Engineer: The surface this antibody Fv covers is a patch of strands and loops on an archaeal MoaD/ThiS family protein, including its C-terminal tail.

The target: MKYIINGTKNDTKKSIKFNGTAKELLEKLGLNEQIVIIKRNGEIITELDKISDKDTVEIQKVILGG

The starting Fv: VH: EVQLVESGGGVVQPGGSLRLSCVASGFTLNDYVINWVRQAPGKGLEWVAFVLIAFDVTYYAESVRGRFTISRDDSKNTVFLQMDSLRPEDTAIYYCAKAKKAEDGEYSLNNFDHWGQGTLVTVSS VL: QSALTQPASVSGSPGQSITISCTGTSSDVRYFDYVSWYRQHPGEAPKAIIFDVSKRPSGISNRFSGSKFGNTASLTISGLQAEDEADYYCAAYARGFIYLFGGGTKVTVL

In silico complex, binder last:
Amino acid sequence: MKYIINGTKNDTKKSIKFNGTAKELLEKLGLNEQIVIIKRNGEIITELDKISDKDTVEIQKVILGG
Amino acid sequence: EVQLVESGGGVVQPGGSLRLSCVASGFTLNDYVINWVRQAPGKGLEWVAFVLIAFDVTYYAESVRGRFTISRDDSKNTVFLQMDSLRPEDTAIYYCAKAKKAEDGEYSLNNFDHWGQGTLVTVSS
Amino acid sequence: QSALTQPASVSGSPGQSITISCTGTSSDVRYFDYVSWYRQHPGEAPKAIIFDVSKRPSGISNRFSGSKFGNTASLTISGLQAEDEADYYCAAYARGFIYLFGGGTKVTVL
Repeated sequence: MKYIINGTKNDTKKSIKFNGTAKELLEKLGLNEQIVIIKRNGEIITELDKISDKDTVEIQKVILGG
Repeated sequence: EVQLVESGGGVVQPGGSLRLSCVASGFTLNDYVINWVRQAPGKGLEWVAFVLIAFDVTYYAESVRGRFTISRDDSKNTVFLQMDSLRPEDTAIYYCAKAKKAEDGEYSLNNFDHWGQGTLVTVSS
Repeated sequence: QSALTQPASVSGSPGQSITISCTGTSSDVRYFDYVSWYRQHPGEAPKAIIFDVSKRPSGISNRFSGSKFGNTASLTISGLQAEDEADYYCAAYARGFIYLFGGGTKVTVL
């Protein structure tokens, strides 16, 4: 599975072998699903959606405060 | 000076369509989260949708999902709200609003610190 | 019915303090640390007056203060003035990045 995390100066795509839910992926990456927006293959998903090792994932950090 | 100006409101029959514009000046839309908020006559505020342009992501209220679509023209610093299958309950003043700038390269989804003047949409037979 | 409950109206005399409540009614209370308050004068667009429960944007009088206890946020206006007569809305995120406004509170200055 290829992925990138936006919200810092990260411009490097990464790769990890993973099959599971988006919530499990976020836990593996040390991220809180409540402060991120996730795209799987260009489409917005929730923490309950499944991700396979063939997917491309983009993660955008957001904040709820100002 | 930061400004947002809505336009494109008008009178339309049920089942009709309208396209609203939100033109920004004094800031680049791509750096912020932009919201659409509406207010029916004599009623409270209702959040309609937001767009995070830099990530190409949109979220919609349940009441409009599948009928309303956000698009943009970056060369004109403009966000659009395409409203299809309009219903009388969509009658409202429509505002666009900018969320406050986040620090450290993150986008804030909250604290709408600048609002346009609104544009009136009337859906009536 | 809004998931954020506000009183329909609150009134006070010039110079008094008033408090407007905003109560969350769902399991999404954990987003209540980011409650915002907006003021709307008749015929005008809303204006942000409080964010993150208690912080004031630049240019907002320190007569406006915010607090939270449990799943109820409060906006307090001290030294009530005629210009404070307006509608006031709380707002917070629910799960799924859905933004909720309270039903609004009309403040009347007697």

Analyst: Every structure and binding effect here comes from computation, with nothing measured. Numbering is sequential along each chain. Heavy-chain CDR-H2 lies over target Ile37, Lys39 and Gln60, while CDR-H3 and the light chain flank the tail, from target Val62 to Gly66.

Engineer: Explain what heavy-chain Y59L does to binding.

Analyst: It impairs predicted binding, so the start remains the running best. This CDR-H2 tyrosine rests on target Ile37, whereas leucine meets Ile44 instead. The broad ring may cover this hydrophobic spot better, although contacts elsewhere shift too.

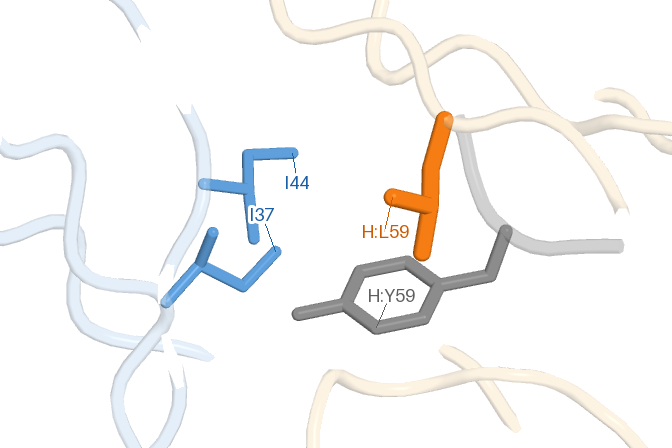
Heavy-chain Y59L, with the old side chain gray, the new one orange, and target Ile37 and Ile44 blue. Dashes in these pictures mark polar contacts in a single prediction; the text goes by what most predictions agree on, which may be fewer bonds.

Engineer: Should I welcome heavy-chain F55Y or worry about it?

Analyst: Worry, as binding is predicted to worsen greatly. The CDR-H2 phenylalanine lies against target Ile37, Lys39, Glu58 and Gln60, and its backbone hydrogen-bonds to Lys39. Tyrosine keeps only Gln60 and picks up Asn6. Its hydroxyl may fit poorly and displace the loop, since heavy-chain Asp56 also loses its bond to target Lys39.

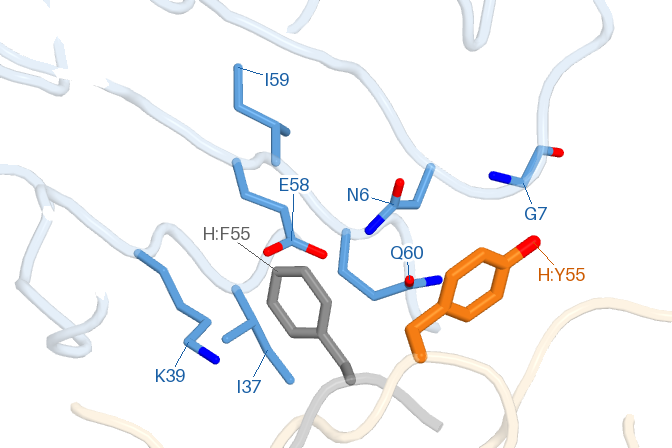
Heavy-chain F55Y beside target Asn6, Ile37, Lys39, Glu58 and Gln60.

Engineer: Is binding preserved, improved or reduced following light-chain R30M?

Analyst: Improved in the prediction, making this the running best. The CDR-L1 arginine touches target Gln34, while methionine finds no lasting partner. Contacts elsewhere are only lost, so they don't explain the gain.

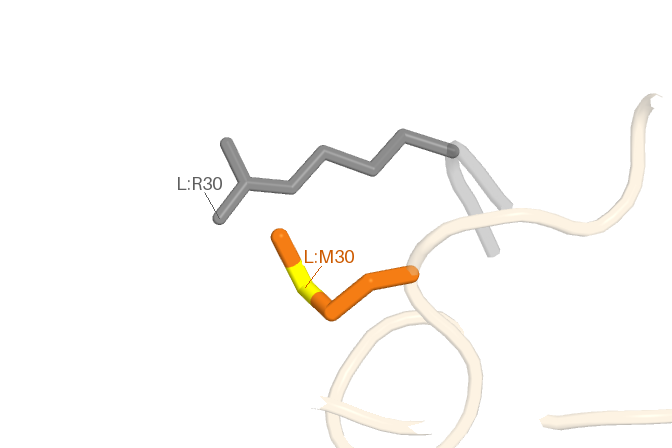
Light-chain R30M, with the old binder laid onto the new pose and no target residue near enough to draw.

Engineer: Does the heavy-chain F55G/Y107I/S108R variant gain or lose affinity against the running best?

Analyst: It loses much of its predicted affinity. The substitutions remove heavy-chain Phe55's ring from the target strands and alter CDR-H3, where heavy-chain Tyr107 meets target Gln60 and heavy-chain Ser108 meets target Ile63. The variant cannot be placed reliably, so its contacts are unknown and no single substitution takes the blame.

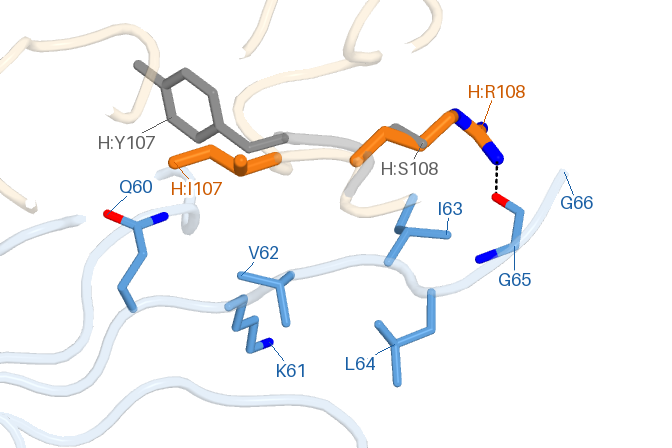
Heavy-chain Y107I/S108R along target Gln60 to Gly66.

Engineer: What does heavy-chain D56T/Y107F with light-chain Y93W do to binding?

Analyst: It sharply impairs modelled binding. Yet heavy-chain Thr56 keeps the backbone bond to target Lys39, heavy-chain Phe107 still engages target Gln60 and Ile63, and light-chain Trp93 still touches target Leu64. These unchanged contacts leave the loss unexplained.

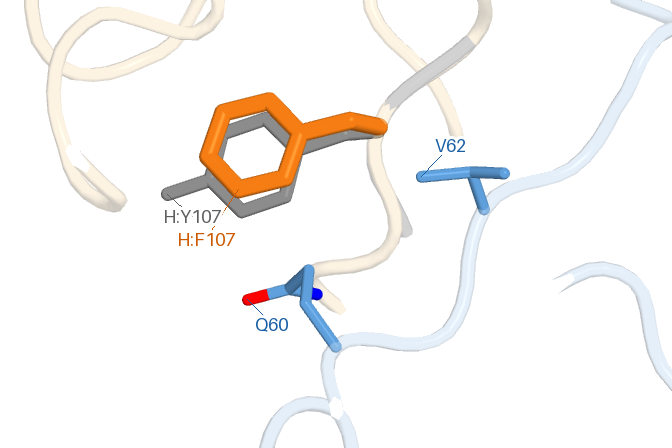
Heavy-chain Y107F beside target Gln60 and Val62.

Engineer: Is heavy-chain Y107P cause for hope or concern?

Analyst: Concern, since predicted binding falls steeply. The tyrosine leans on target Gln60 and pairs backbone to backbone with Ile63. Proline gives no dependable bound arrangement. It removes the aromatic ring and restricts the backbone, which may stop CDR-H3 lying along the tail.

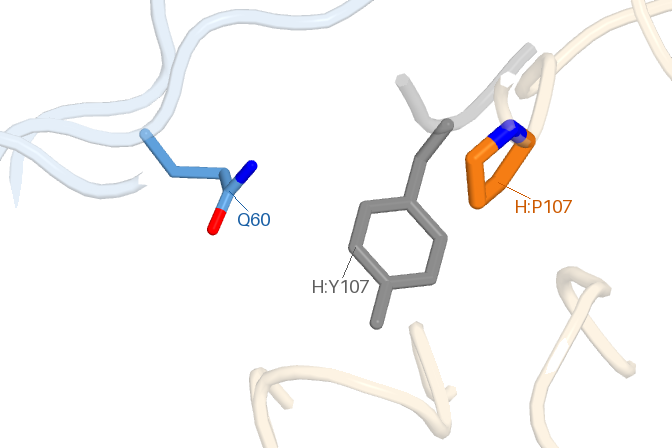
Heavy-chain Y107P beside target Gln60.

Engineer: Is binding preserved, improved or reduced following heavy-chain S108H with light-chain M30R/D52G?

Analyst: Improved, as computed, and all three carry forward. Heavy-chain His108 keeps serine's contact with target Ile63 and also reaches Gly66. The restored light-chain Arg30 touches target Gln34 again. In CDR-L2, light-chain Gly52 gives up aspartate's bond to target Gly66 and only grazes Gly65.

Elsewhere, light-chain Lys55 bonds to the backbone of target Gly65, and heavy-chain Tyr107 adds backbone pairing with target Lys61. The tail may be better seated, but the credit belongs to the combination.

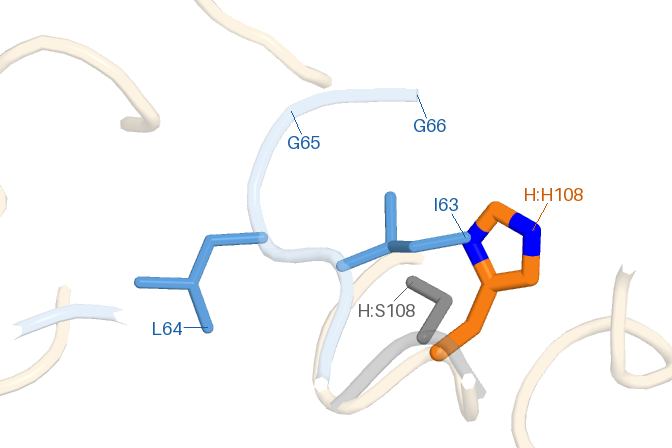
Heavy-chain S108H beside target Ile63, Leu64, Gly65 and Gly66.

Engineer: Explain whether heavy-chain F55M with light-chain R95S gains or loses affinity.

Analyst: It gains predicted affinity and becomes the running best. Methionine lets go of target Ile37 and Glu58 but keeps Lys39 and Gln60, backbone bond included. The CDR-L3 serine drops arginine's salt bridge to target Glu47, which pairs with light-chain Arg30 in this design. Light-chain Tyr31, Tyr34 and Phe97 now reach target Ile35. A flexible, nonpolar methionine may help the Fv settle, though neither substitution is tested alone.

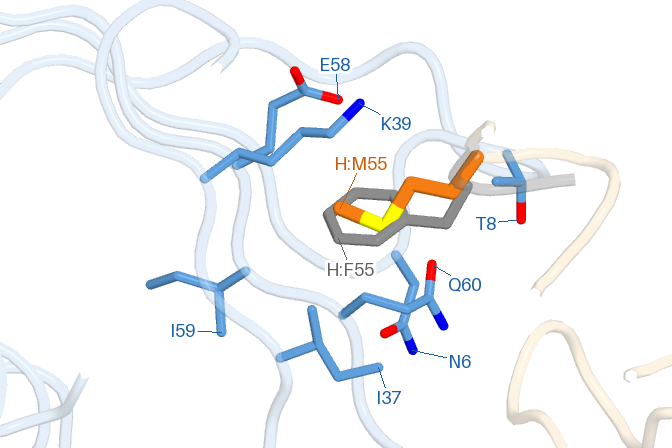
Heavy-chain F55M among target Ile37, Lys39, Glu58 and Gln60.

Engineer: Explain what light-chain F97W does to binding.

Analyst: It impairs computed binding. The CDR-L3 phenylalanine sits on target Ile35, Val36, Ile37 and Val62. Tryptophan keeps the isoleucines and reaches Leu64 but loses the valines, while heavy-chain Val57 and Tyr59 come off target Ile37. The larger ring probably fits this shared hydrophobic patch less well.

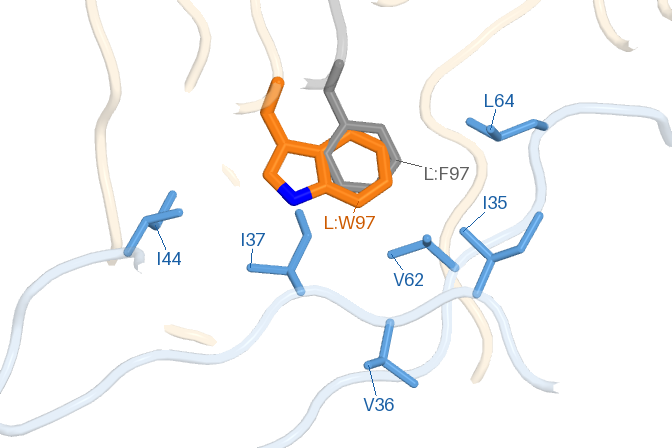
Light-chain F97W among target Ile35, Val36, Ile37, Val62 and Leu64.

Engineer: Should I welcome heavy-chain L52Q or worry about it?

Analyst: Worry, because binding is expected to be far weaker. This CDR-H2 leucine only brushes target Ile37 and Gln60, yet glutamine leaves the complex without a trustworthy arrangement. Leucine may support the loop's shape in a nonpolar setting that suits an amide poorly.

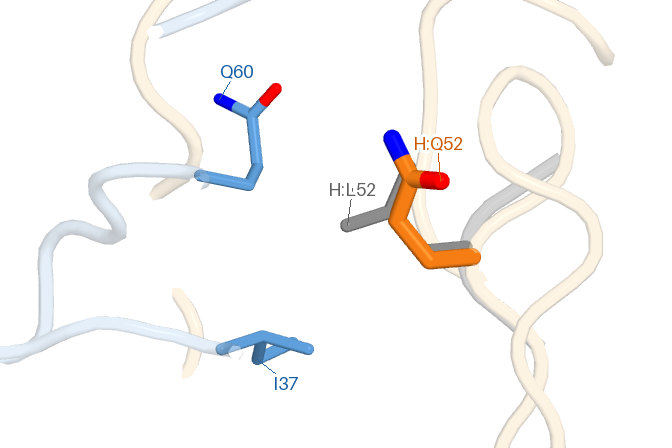
Heavy-chain L52Q laid onto the earlier design's pose, beside target Ile37 and Gln60.

Engineer: Is binding preserved, improved or reduced following light-chain R30S/Y93K?

Analyst: Greatly reduced, by prediction. Serine trades the salt bridge with target Glu47 for a backbone bond to Gln34. Lysine in CDR-L3 still touches target Leu64, but brings a charge where an aromatic ring met a hydrophobic side chain. Either could be costly, and light-chain Tyr31 and Tyr34 also lose target Ile35.

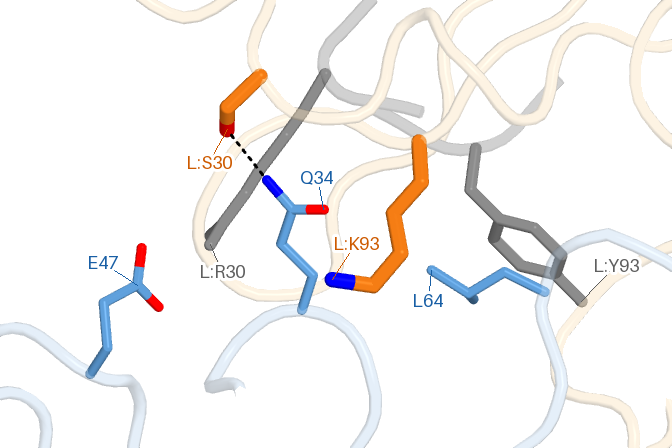
Light-chain R30S/Y93K with target Gln34, Glu47 and Leu64.

Engineer: Does the heavy-chain L52I variant gain or lose affinity against the running best?

Analyst: It loses modelled affinity. Isoleucine keeps leucine's faint touch on target Ile37 but not Gln60, and heavy-chain Met55 stops resting against target Lys39. The loss is smaller than with glutamine, suggesting that both nonpolar character and leucine's particular branching matter.

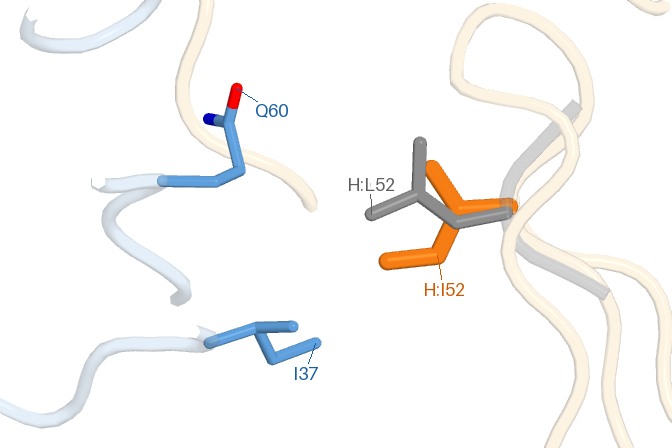
Heavy-chain L52I beside target Ile37 and Gln60.

Engineer: What does heavy-chain Y107F/L109F/N110H do to binding?

Analyst: It severely impairs predicted binding. Without the hydroxyl, heavy-chain Phe107 loses the hydrogen bond and contact with target Thr8. Heavy-chain Phe109 exchanges target Leu64 for Ile37, and heavy-chain His110 touches target Leu64 and Gly65 without asparagine's bond to the Leu64 backbone. CDR-H3's backbone pairing survives, so side-chain fit appears to matter too, though the three effects can't be separated.

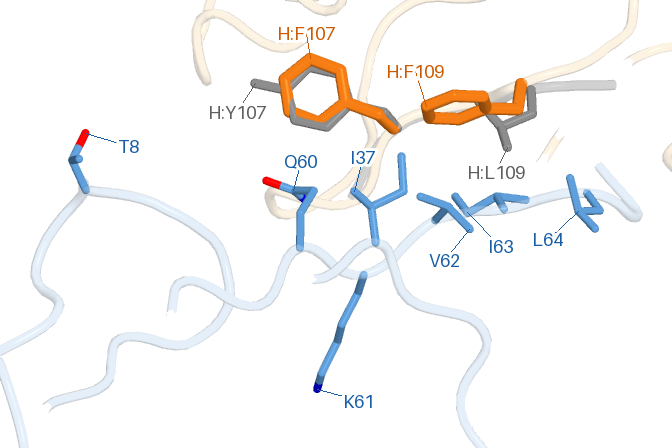
Heavy-chain Y107F/L109F with target Thr8, Ile37 and Gln60 to Leu64.

Engineer: Is heavy-chain E106Y with light-chain F97L cause for hope or concern?

Analyst: Concern, as computed binding is much worse. The CDR-H3 tyrosine keeps glutamate's contacts with target Lys61 and Ile63 and adds a hydrogen bond to Lys61, but removes a negative charge beside that lysine. Light-chain Leu97 retains only target Ile37 from phenylalanine's patch. Thinner hydrophobic cover is a plausible cause, but it isn't isolated.

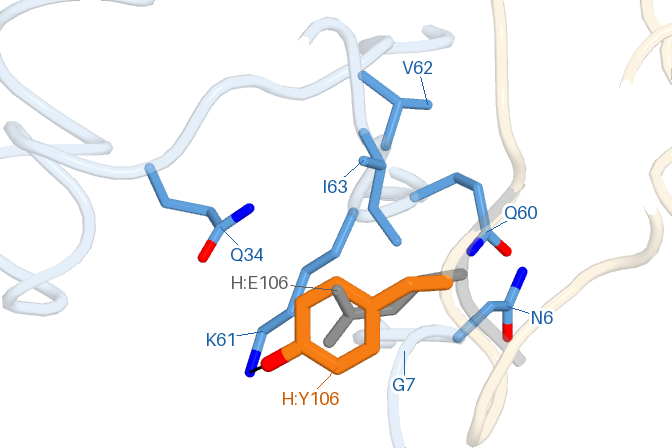
Heavy-chain E106Y near target Gln60, Lys61, Val62 and Ile63.

Engineer: Is binding preserved, improved or reduced following light-chain Y99M?

Analyst: Reduced, in the prediction. Neither residue at this CDR-L3 position stays in touch with the target, so contacts offer no explanation. The ring might support neighbouring loops.

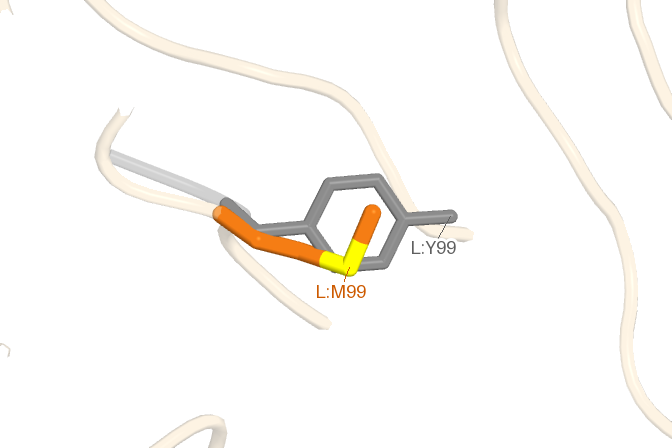
Light-chain Y99M, with no target residue near enough to draw.

Engineer: Which design is best overall?

Analyst: The one with heavy-chain F55M/S108H and light-chain D52G/R95S. It is predicted to bind far better than the start, with a confidently modelled interface.

Its sequence: VH: EVQLVESGGGVVQPGGSLRLSCVASGFTLNDYVINWVRQAPGKGLEWVAFVLIAMDVTYYAESVRGRFTISRDDSKNTVFLQMDSLRPEDTAIYYCAKAKKAEDGEYHLNNFDHWGQGTLVTVSS VL: QSALTQPASVSGSPGQSITISCTGTSSDVRYFDYVSWYRQHPGEAPKAIIFGVSKRPSGISNRFSGSKFGNTASLTISGLQAEDEADYYCAAYASGFIYLFGGGTKVTVL

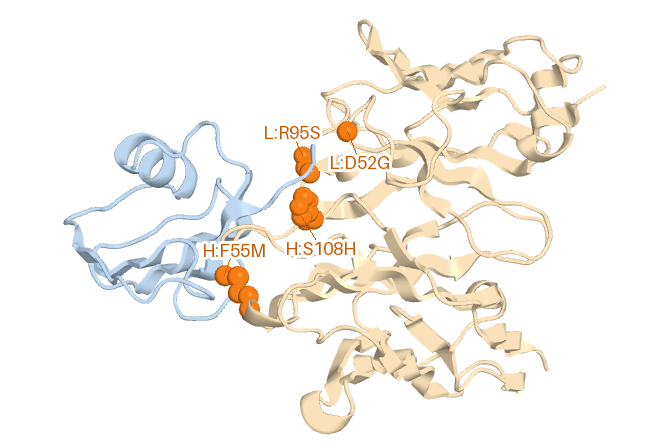
The final complex, with the target pale blue, the binder pale orange and side chains that differ from the start as orange spheres.

Engineer: What does this target want from a binder?

Analyst: The predictions favor a CDR-H3 that pairs with the backbone of target Lys61 and Ile63. Heavy-chain Tyr107 also bonds to target Thr8, while heavy-chain His108, Leu109 and Asn110 follow the tail and light-chain tyrosines surround target Leu64.

On the strands, they favor well-fitted hydrophobic cover: light-chain Phe97 across target Ile35 to Ile37, heavy-chain Tyr59 on target Ile37, and leucine at heavy-chain 52. Heavy-chain 55 suits a nonpolar phenylalanine or methionine that preserves the backbone bond to target Lys39.

They disfavor tyrosine at heavy-chain 55, leucine at 59, proline at 107 and glutamine or isoleucine at 52, along with tryptophan at light-chain 97 and methionine at 99. Changing light-chain Tyr93 also looks risky, though that evidence comes only from combinations. Even residues with little target contact can be costly to replace.